The target is the cold-shock DNA-binding domain-containing protein CspA, from Archaea.

Target sequence: MPQGTVKWFNRVKGFGFIEKEDGNDVFVHKSDVSGTIDEGDEVEYELGESPDGRACATNVSKVE

Starting nanobody sequence: EVKLVESGGGLVQPGGSLRLSCAASGFAVSEYLIGWYRQTPGKQRDLVADITSEGNIYYGDSVKGRFTISRDNTKNTVYLQMNSLKPEDTAVYYCARLDTYETGWYLYWGQGTQVTVSS

Here is the predicted structure of the unmutated complex.
């Protein structure tokens, strides 16, 4: 699975962004996260797509 | 009533510039993530840029360094400044508001504005 770093995560609104290895960001919602994540965490994830066509990270979990 | 109205599209030559506007009513743009997307026929809508309520900004790969998203809270409007336009930037551009809830999320879309980059 690809790995990235949580760039920012708003726990109140329940979403944030993961910086991918290529330096680009992907959206993540808390409903696609196992456990909790916060800024600076390393995560593994899958690239997915919402019904509306927005690229998003799915199956997100903290590494280790 | 929530509305998003895009404007500022048009025909422009390669290398040119346009500024798109997303005028919101029924909510404050400062309270939501607002994003710009674009769609070519037969393809899904692709993220161009986001600005969060906290002011964090995220760009798609193909537009980094050329496009700038900004927000004017007093006009309740989000802008997309597009510079160094290429034919590949030709698309319908939409703005959208991210709505979130405990079990998921949803995008509330505007109607779109056409941008055509051609000689």
């Amino acid at each position: 699975m690809p790995q990235g770093t949580v760039k920012w995560f708003n726990r109140v609104k329940g979403f944030g962004f993961i910086e991918k290895e290529d330096g680009n960001d992907v959206f993540v919602h808390k409903s696609d996260v196992s456990g909790t994540i916060d800024e600076g965490d390393e995560v593994e994830y899958e690239l997915g797509e919402s019904p509306d066509g927005r690229a998003c990270a799915t199956n997100v979990s903290k590494v280790e | 009533e929530v509305k998003l109205v895009e404007s500022g599209g048009g025909l422009v030559q390669p290398g040119g510039s346009l500024r798109l506007s997303c005028a919101a009513s029924g909510f404050a743009v400062s309270e939501y993530l607002i994003g710009w997307y674009r769609q070519t026929p037969g393809k899904q809508r692709d993220l161009v840029a986001d600005i969060t309520s906290e002011g964090n900004i995220y760009y798609g790969d193909s537009v980094k360094g050329r496009f700038t998203i900004s927000r004017d809270n007093t006009k309740n409007t989000v802008y997309l400044q597009m510079n160094s336009l290429k034919p590949e930037d030709t698309a319908v551009y939409y703005c959208a508001r991210l709505d979130t809830y405990e079990t998921g999320w949803y995008l509330y879309w505007g109607q779109g504005t056409q941008v055509t980059v051609s000689s």

All structures and effects on binding described here are computed predictions, not measurements.

The first design puts asparagine in place of Glu54, methionine in place of Thr100 and arginine in place of Glu102, numbering the nanobody sequentially. On the target, Glu54 touches Trp8 and hydrogen-bonds to Asn10, Thr100 meets His29 and the Lys13 backbone, and Glu102 forms a salt bridge with Lys30. The variant is predicted to bind less tightly than the starting nanobody. It cannot be placed reliably, although repulsion between arginine and the target's Lys30 is one plausible cost.

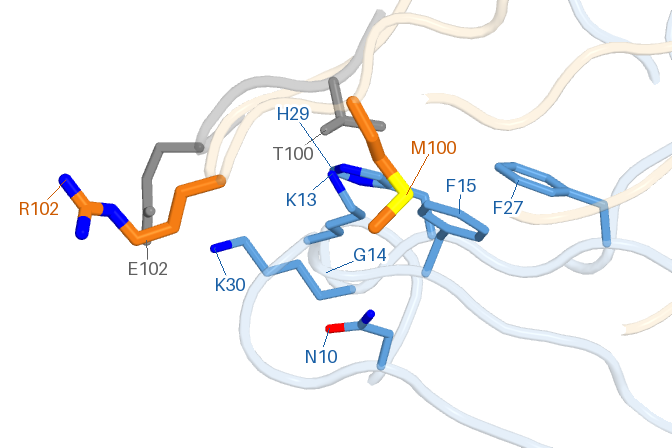
Methionine at 100 and arginine at 102, overlaid on the earlier pose near target Lys13, His29 and Lys30, with old side chains gray, new ones orange and target residues blue. Dashes in these pictures mark polar contacts in a single prediction; the text follows the consensus of the predictions, so the two can differ.

Tyrosine is tried in place of Leu33, which rests against the target's Phe15 and Phe17. The predicted effect, judged against the starting nanobody, is reduced binding. No dependable pose emerges; the larger, more polar ring may fit poorly against these phenylalanines.

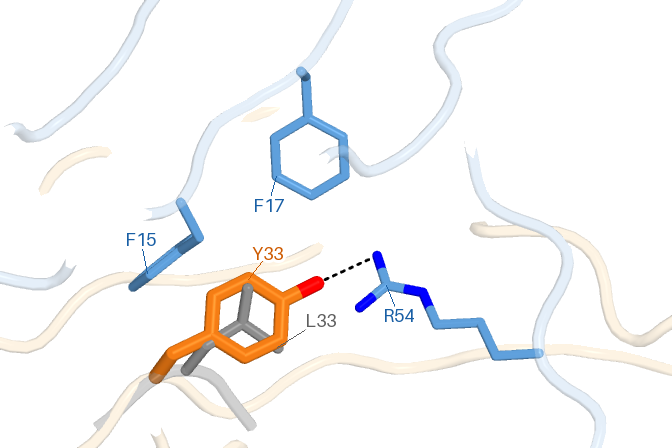
Tyrosine in place of Leu33, with target Phe15, Phe17 and Arg54.

The next design has isoleucine in place of Tyr58, which contacts target Lys7, Phe17 and Asp25, and aspartate in place of Glu102, the partner of target Lys30. The computed verdict is favorable, and both mutations carry forward. Ile58 keeps the Phe17 and Asp25 contacts and Asp102 keeps the salt bridge, so the contacts do not explain the gain.

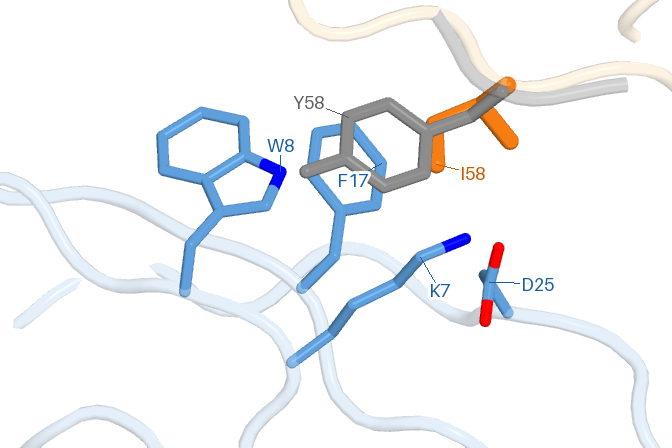
Isoleucine in place of Tyr58, with target Lys7, Trp8, Phe17 and Asp25.

Valine goes in place of Thr52, phenylalanine in place of Ile58 and threonine in place of Leu107. On the target, Thr52 touches Trp8, Ile58 touches Phe17 and Asp25, and Leu107 touches Arg54. Compared with the best design so far, this binder shows a large gain in predicted affinity, and all three mutations are kept.

Val52 adds target Phe15, Phe58 adds target Lys7 and Trp8, and Thr107 hydrogen-bonds to target Asp52 and Arg54. In the binder's framework, Gln44 gains contact with target Glu49 and Ala55, and Arg45 pairs backbones with target Gly53. Fuller cover of the aromatic patch and a polar partner for the charged residues may both contribute.

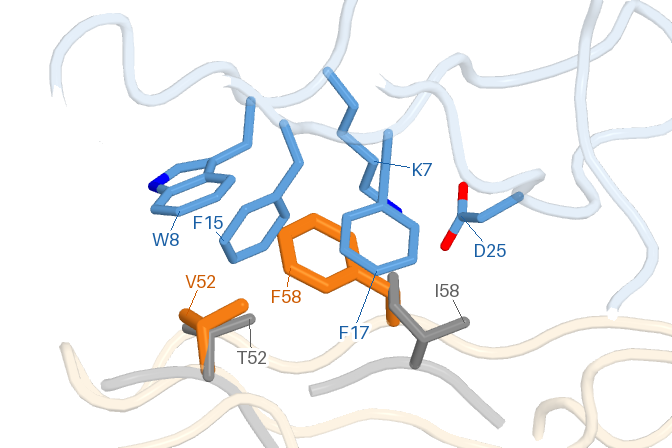
Phenylalanine at 58 and valine at 52, with target Lys7, Trp8, Phe15, Phe17 and Asp25.

Phenylalanine in place of Val52, asparagine in place of Phe58 and leucine in place of Thr107 alter those same contacts around target Trp8 and Arg54. The binder is predicted to underperform the best design so far by a wide margin. Phe52 reaches target Lys13, and Asn58 hydrogen-bonds to target Lys7 and Trp8 but leaves Asp25. The hydrogen bonds at 107 and the newly gained framework contacts disappear, which may outweigh these additions.

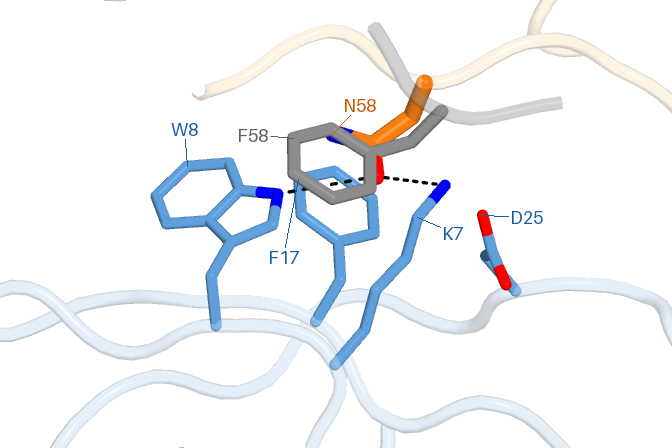
Asparagine in place of Phe58, with target Lys7, Trp8, Phe17 and Asp25.

Another design carries isoleucine in place of Tyr59, valine in place of Leu98 and isoleucine in place of Thr103. On the target, Tyr59 bonds through its backbone to Asp25, Leu98 lies against Phe15 and Phe27, and Thr103 grazes Ser31. The variant is expected to bind far less tightly than the best design so far. Its placement is uncertain, but valine may be too short to cover the two rings.

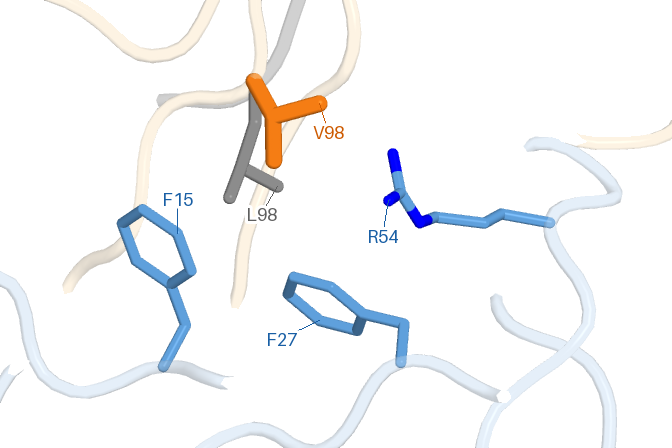
Valine in place of Leu98, with target Phe15, Phe27 and Arg54.

Glutamate in place of Asp102 and leucine in place of Thr107 restore two starting residues, one facing target Lys30 and the other target Asp52 and Arg54. The modelled effect, against the best design so far, is a large reduction in binding. Glu102 keeps the salt bridge. Leu107 retains a backbone bond to target Asp52 but cannot make threonine's side-chain bonds, and the binder's Arg45 loses its backbone pairing. Position 107 is therefore the likelier cause.

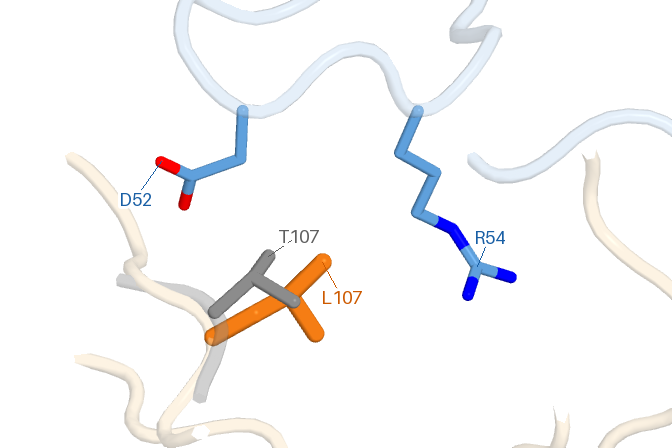
Leucine in place of Thr107, with target Asp52 and Arg54.

Asparagine goes in place of Thr103, which only brushes the target's Ser31. The predicted verdict is neutral, and the best design so far keeps threonine. Asn103 skims target His29 and Ser31, suggesting a peripheral position, and a new backbone bond from binder Ser62 to target Asn24 brings no evident benefit.

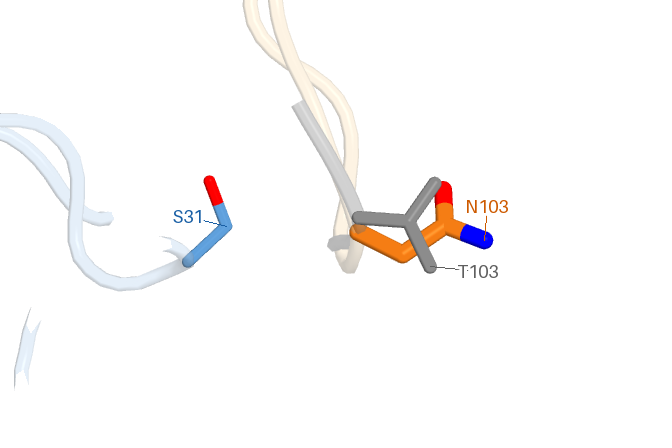
Asparagine in place of Thr103, with target Ser31.

Phenylalanine in place of Leu98 is paired with leucine in place of Trp105. Leu98 covers target Phe15 and Phe27, while Trp105 spans target Phe27, His29, Ser50 and Cys56. Relative to the best design so far, the binder shows a loss of predicted affinity. Phe98 contacts target Arg54 instead of the rings, and Leu105 reaches only Phe27 and His29, so poorer hydrophobic cover is a likely reason.

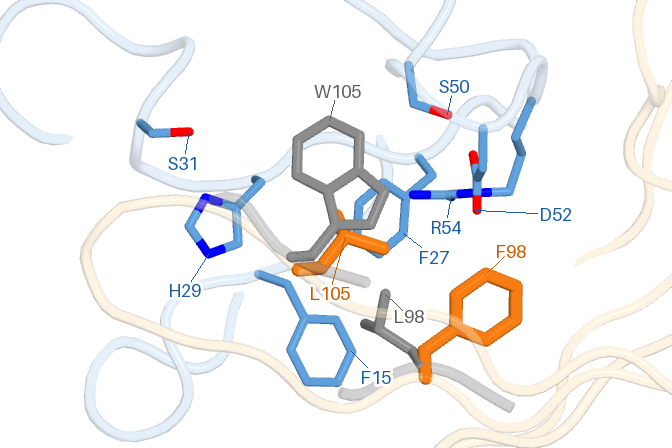
Leucine at 105 and phenylalanine at 98, with target Phe15, Phe27, His29 and Arg54.

Methionine in place of Phe58 and tyrosine in place of Asp102 change the ring lying on target Trp8 and Phe17 and the acid paired with target Lys30. In the prediction, this binder falls far short of the best design so far. No reliable pose is found, though a flexible chain may substitute poorly for a flat ring, and tyrosine cannot form the salt bridge.

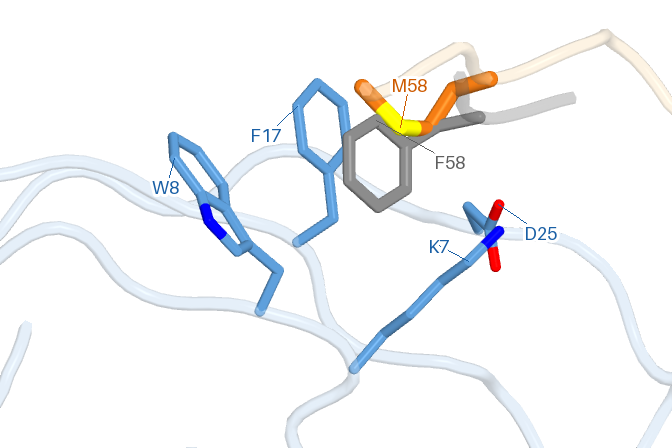
Methionine in place of Phe58, with target Lys7, Trp8, Phe17 and Asp25.

Next come tryptophan in place of Ser53, methionine in place of Glu54 and leucine in place of Trp105. On the target, Ser53 hydrogen-bonds to Lys13, Glu54 engages Trp8, Asn10 and Lys13, and Trp105 covers the surface around Phe27. The variant is predicted to bind much less tightly than the best design so far. Its contacts cannot be assigned with confidence; lost polar bonds and a smaller side chain at 105 could each matter.

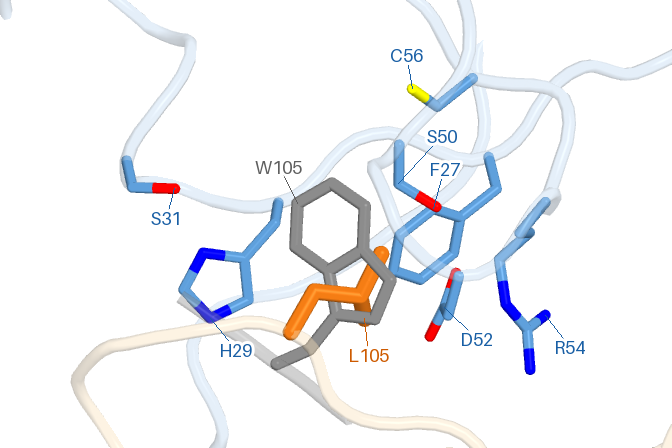
Leucine in place of Trp105, overlaid on the earlier pose, with target Phe27, His29, Ser50 and Cys56.

Serine is tried in place of Tyr106, which makes only glancing contact with the target's Asp52. The computed effect on binding, judged against the best design so far, is an improvement, and the mutation carries forward. Ser106 touches that residue just as lightly, leaving the gain unexplained by contacts.

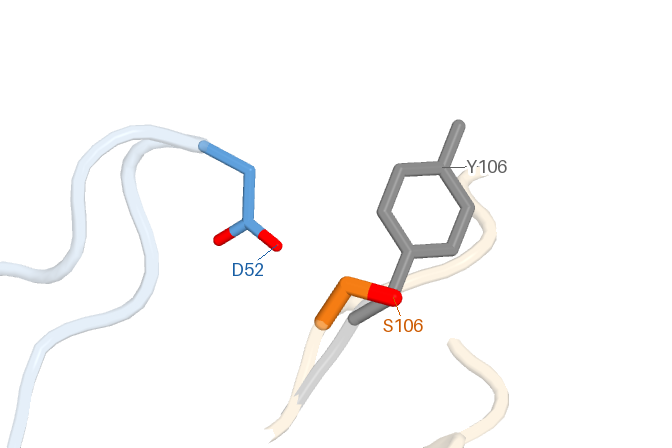
Serine in place of Tyr106, with target Asp52.

Asparagine in place of Glu54 and tyrosine in place of Thr107 change the hydrogen-bond partners of target Asn10 and of target Asp52 and Arg54, respectively. The predicted verdict is strongly unfavorable. Asn54 still touches target Trp8 but loses the Asn10 bond. Tyr107 bonds to Arg54 but no longer to Asp52, and its bulk may explain why the binder's Gln44 loses contact with target Glu49 and Ala55.

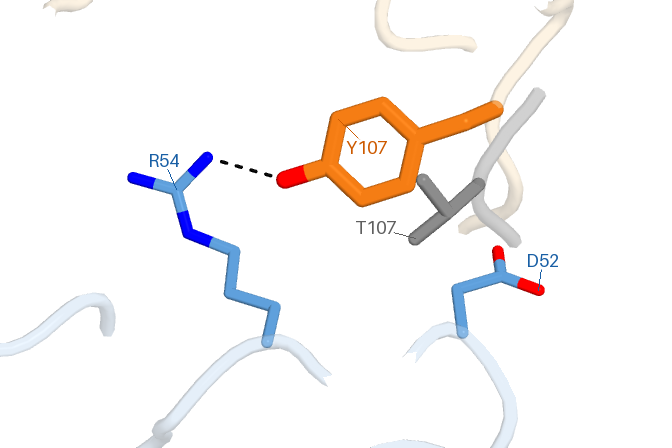
Tyrosine in place of Thr107, with target Asp52 and Arg54.

Alanine goes in place of Glu54, which meets target Trp8 and Asn10, and tyrosine in place of Asp102, which now only grazes target Lys30. Compared with the best design so far, the binder shows a large loss of modelled affinity. Neither new residue holds a stable contact. Alanine is probably too short to reach, although the mutations' effects cannot be separated.

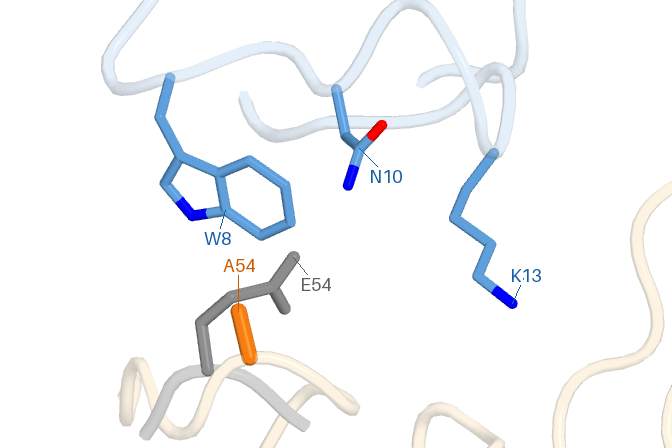
Alanine in place of Glu54, with target Trp8, Asn10 and Lys13.

A further design has leucine in place of Val52, tyrosine in place of Phe58 and glutamate in place of Asp102. Val52 and Phe58 together cover target Lys7, Trp8, Phe15, Phe17 and Asp25, while Asp102 lies near target Lys30. The binder is predicted to greatly underperform the best design so far. Glu102 forms a salt bridge with Lys30, but Leu52 and Tyr58 touch only Trp8, suggesting that the larger pair seats poorly on the aromatic patch.

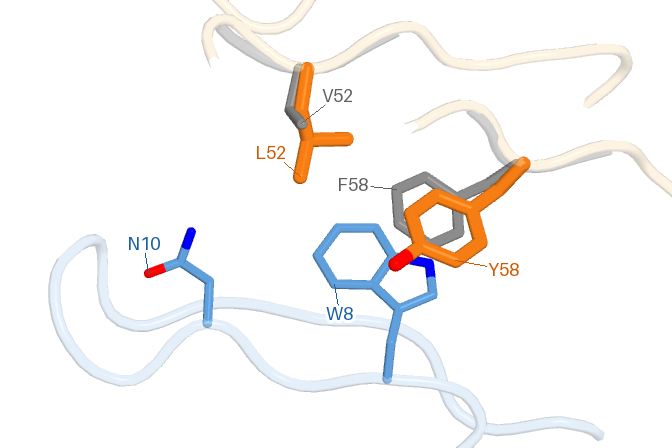
Tyrosine at 58 and leucine at 52, with target Trp8 and Asn10 and the earlier binder overlaid on the new pose.

Phenylalanine in place of Val52 is combined with histidine in place of Asn56 and leucine in place of Thr107. On the target, Val52 touches Trp8 and Phe15, Asn56 hydrogen-bonds to Trp8, and Thr107 bonds to Asp52 and Arg54. The variant is expected to bind far less tightly than the best design so far. Phe52 adds target Lys13 and His56 adds target Phe17, but the pose shifts. Position 107 loses its hydrogen bonds and binder Tyr37 and Gln44 lose packing, probably costing more than the additions supply.

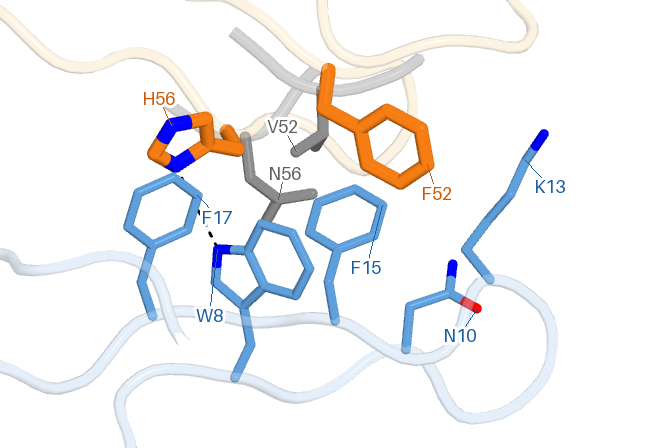
Phenylalanine at 52 and histidine at 56, with target Trp8, Lys13, Phe15 and Phe17.

The best design overall differs from the start by Val52, Phe58, Asp102, Ser106 and Thr107. It is predicted to bind far better, with a confidently modelled interface.

Final sequence: EVKLVESGGGLVQPGGSLRLSCAASGFAVSEYLIGWYRQTPGKQRDLVADIVSEGNIFYGDSVKGRFTISRDNTKNTVYLQMNSLKPEDTAVYYCARLDTYDTGWSTYWGQGTQVTVSS

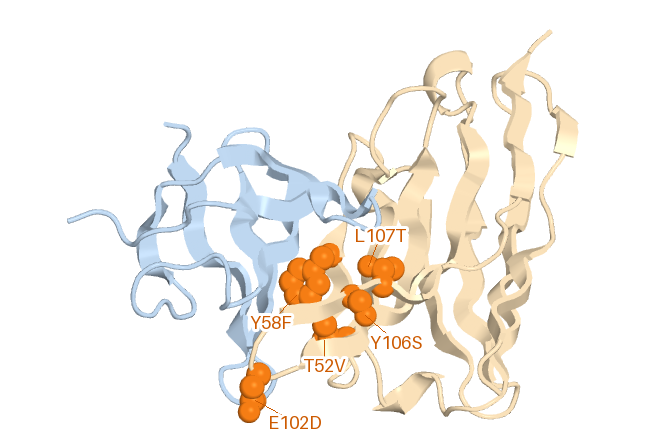
The final complex, with the target pale blue, the binder pale orange and side chains that differ from the start as orange spheres.

The predictions favor a binder that covers the target's aromatic Trp8, Phe15, Phe17 and Phe27 with closely fitted hydrophobic side chains: aliphatic Leu33, Val52 and Leu98, and aromatic Phe58 and Trp105. Around this patch they favor polar partners, with Glu54 reaching target Asn10, Tyr37 and Asp50 holding target Arg54, and a small hydroxyl-bearing Thr107 bonding to target Asp52 and Arg54. Binder Arg45 and Tyr59 add backbone pairing. Serine is preferred to tyrosine at binder position 106, and 103 tolerates asparagine.

On the binder, the predictions argue against tyrosine at 33. They also disfavor larger residues at 52, leucine or tyrosine at 107, replacing Phe58, Leu98 or Trp105, and removing the acids at 54 and 102, although these lessons come from combined mutations. Added local contacts do not appear to compensate for losing the aromatic cover or the bonds around the target's Asp52 and Arg54.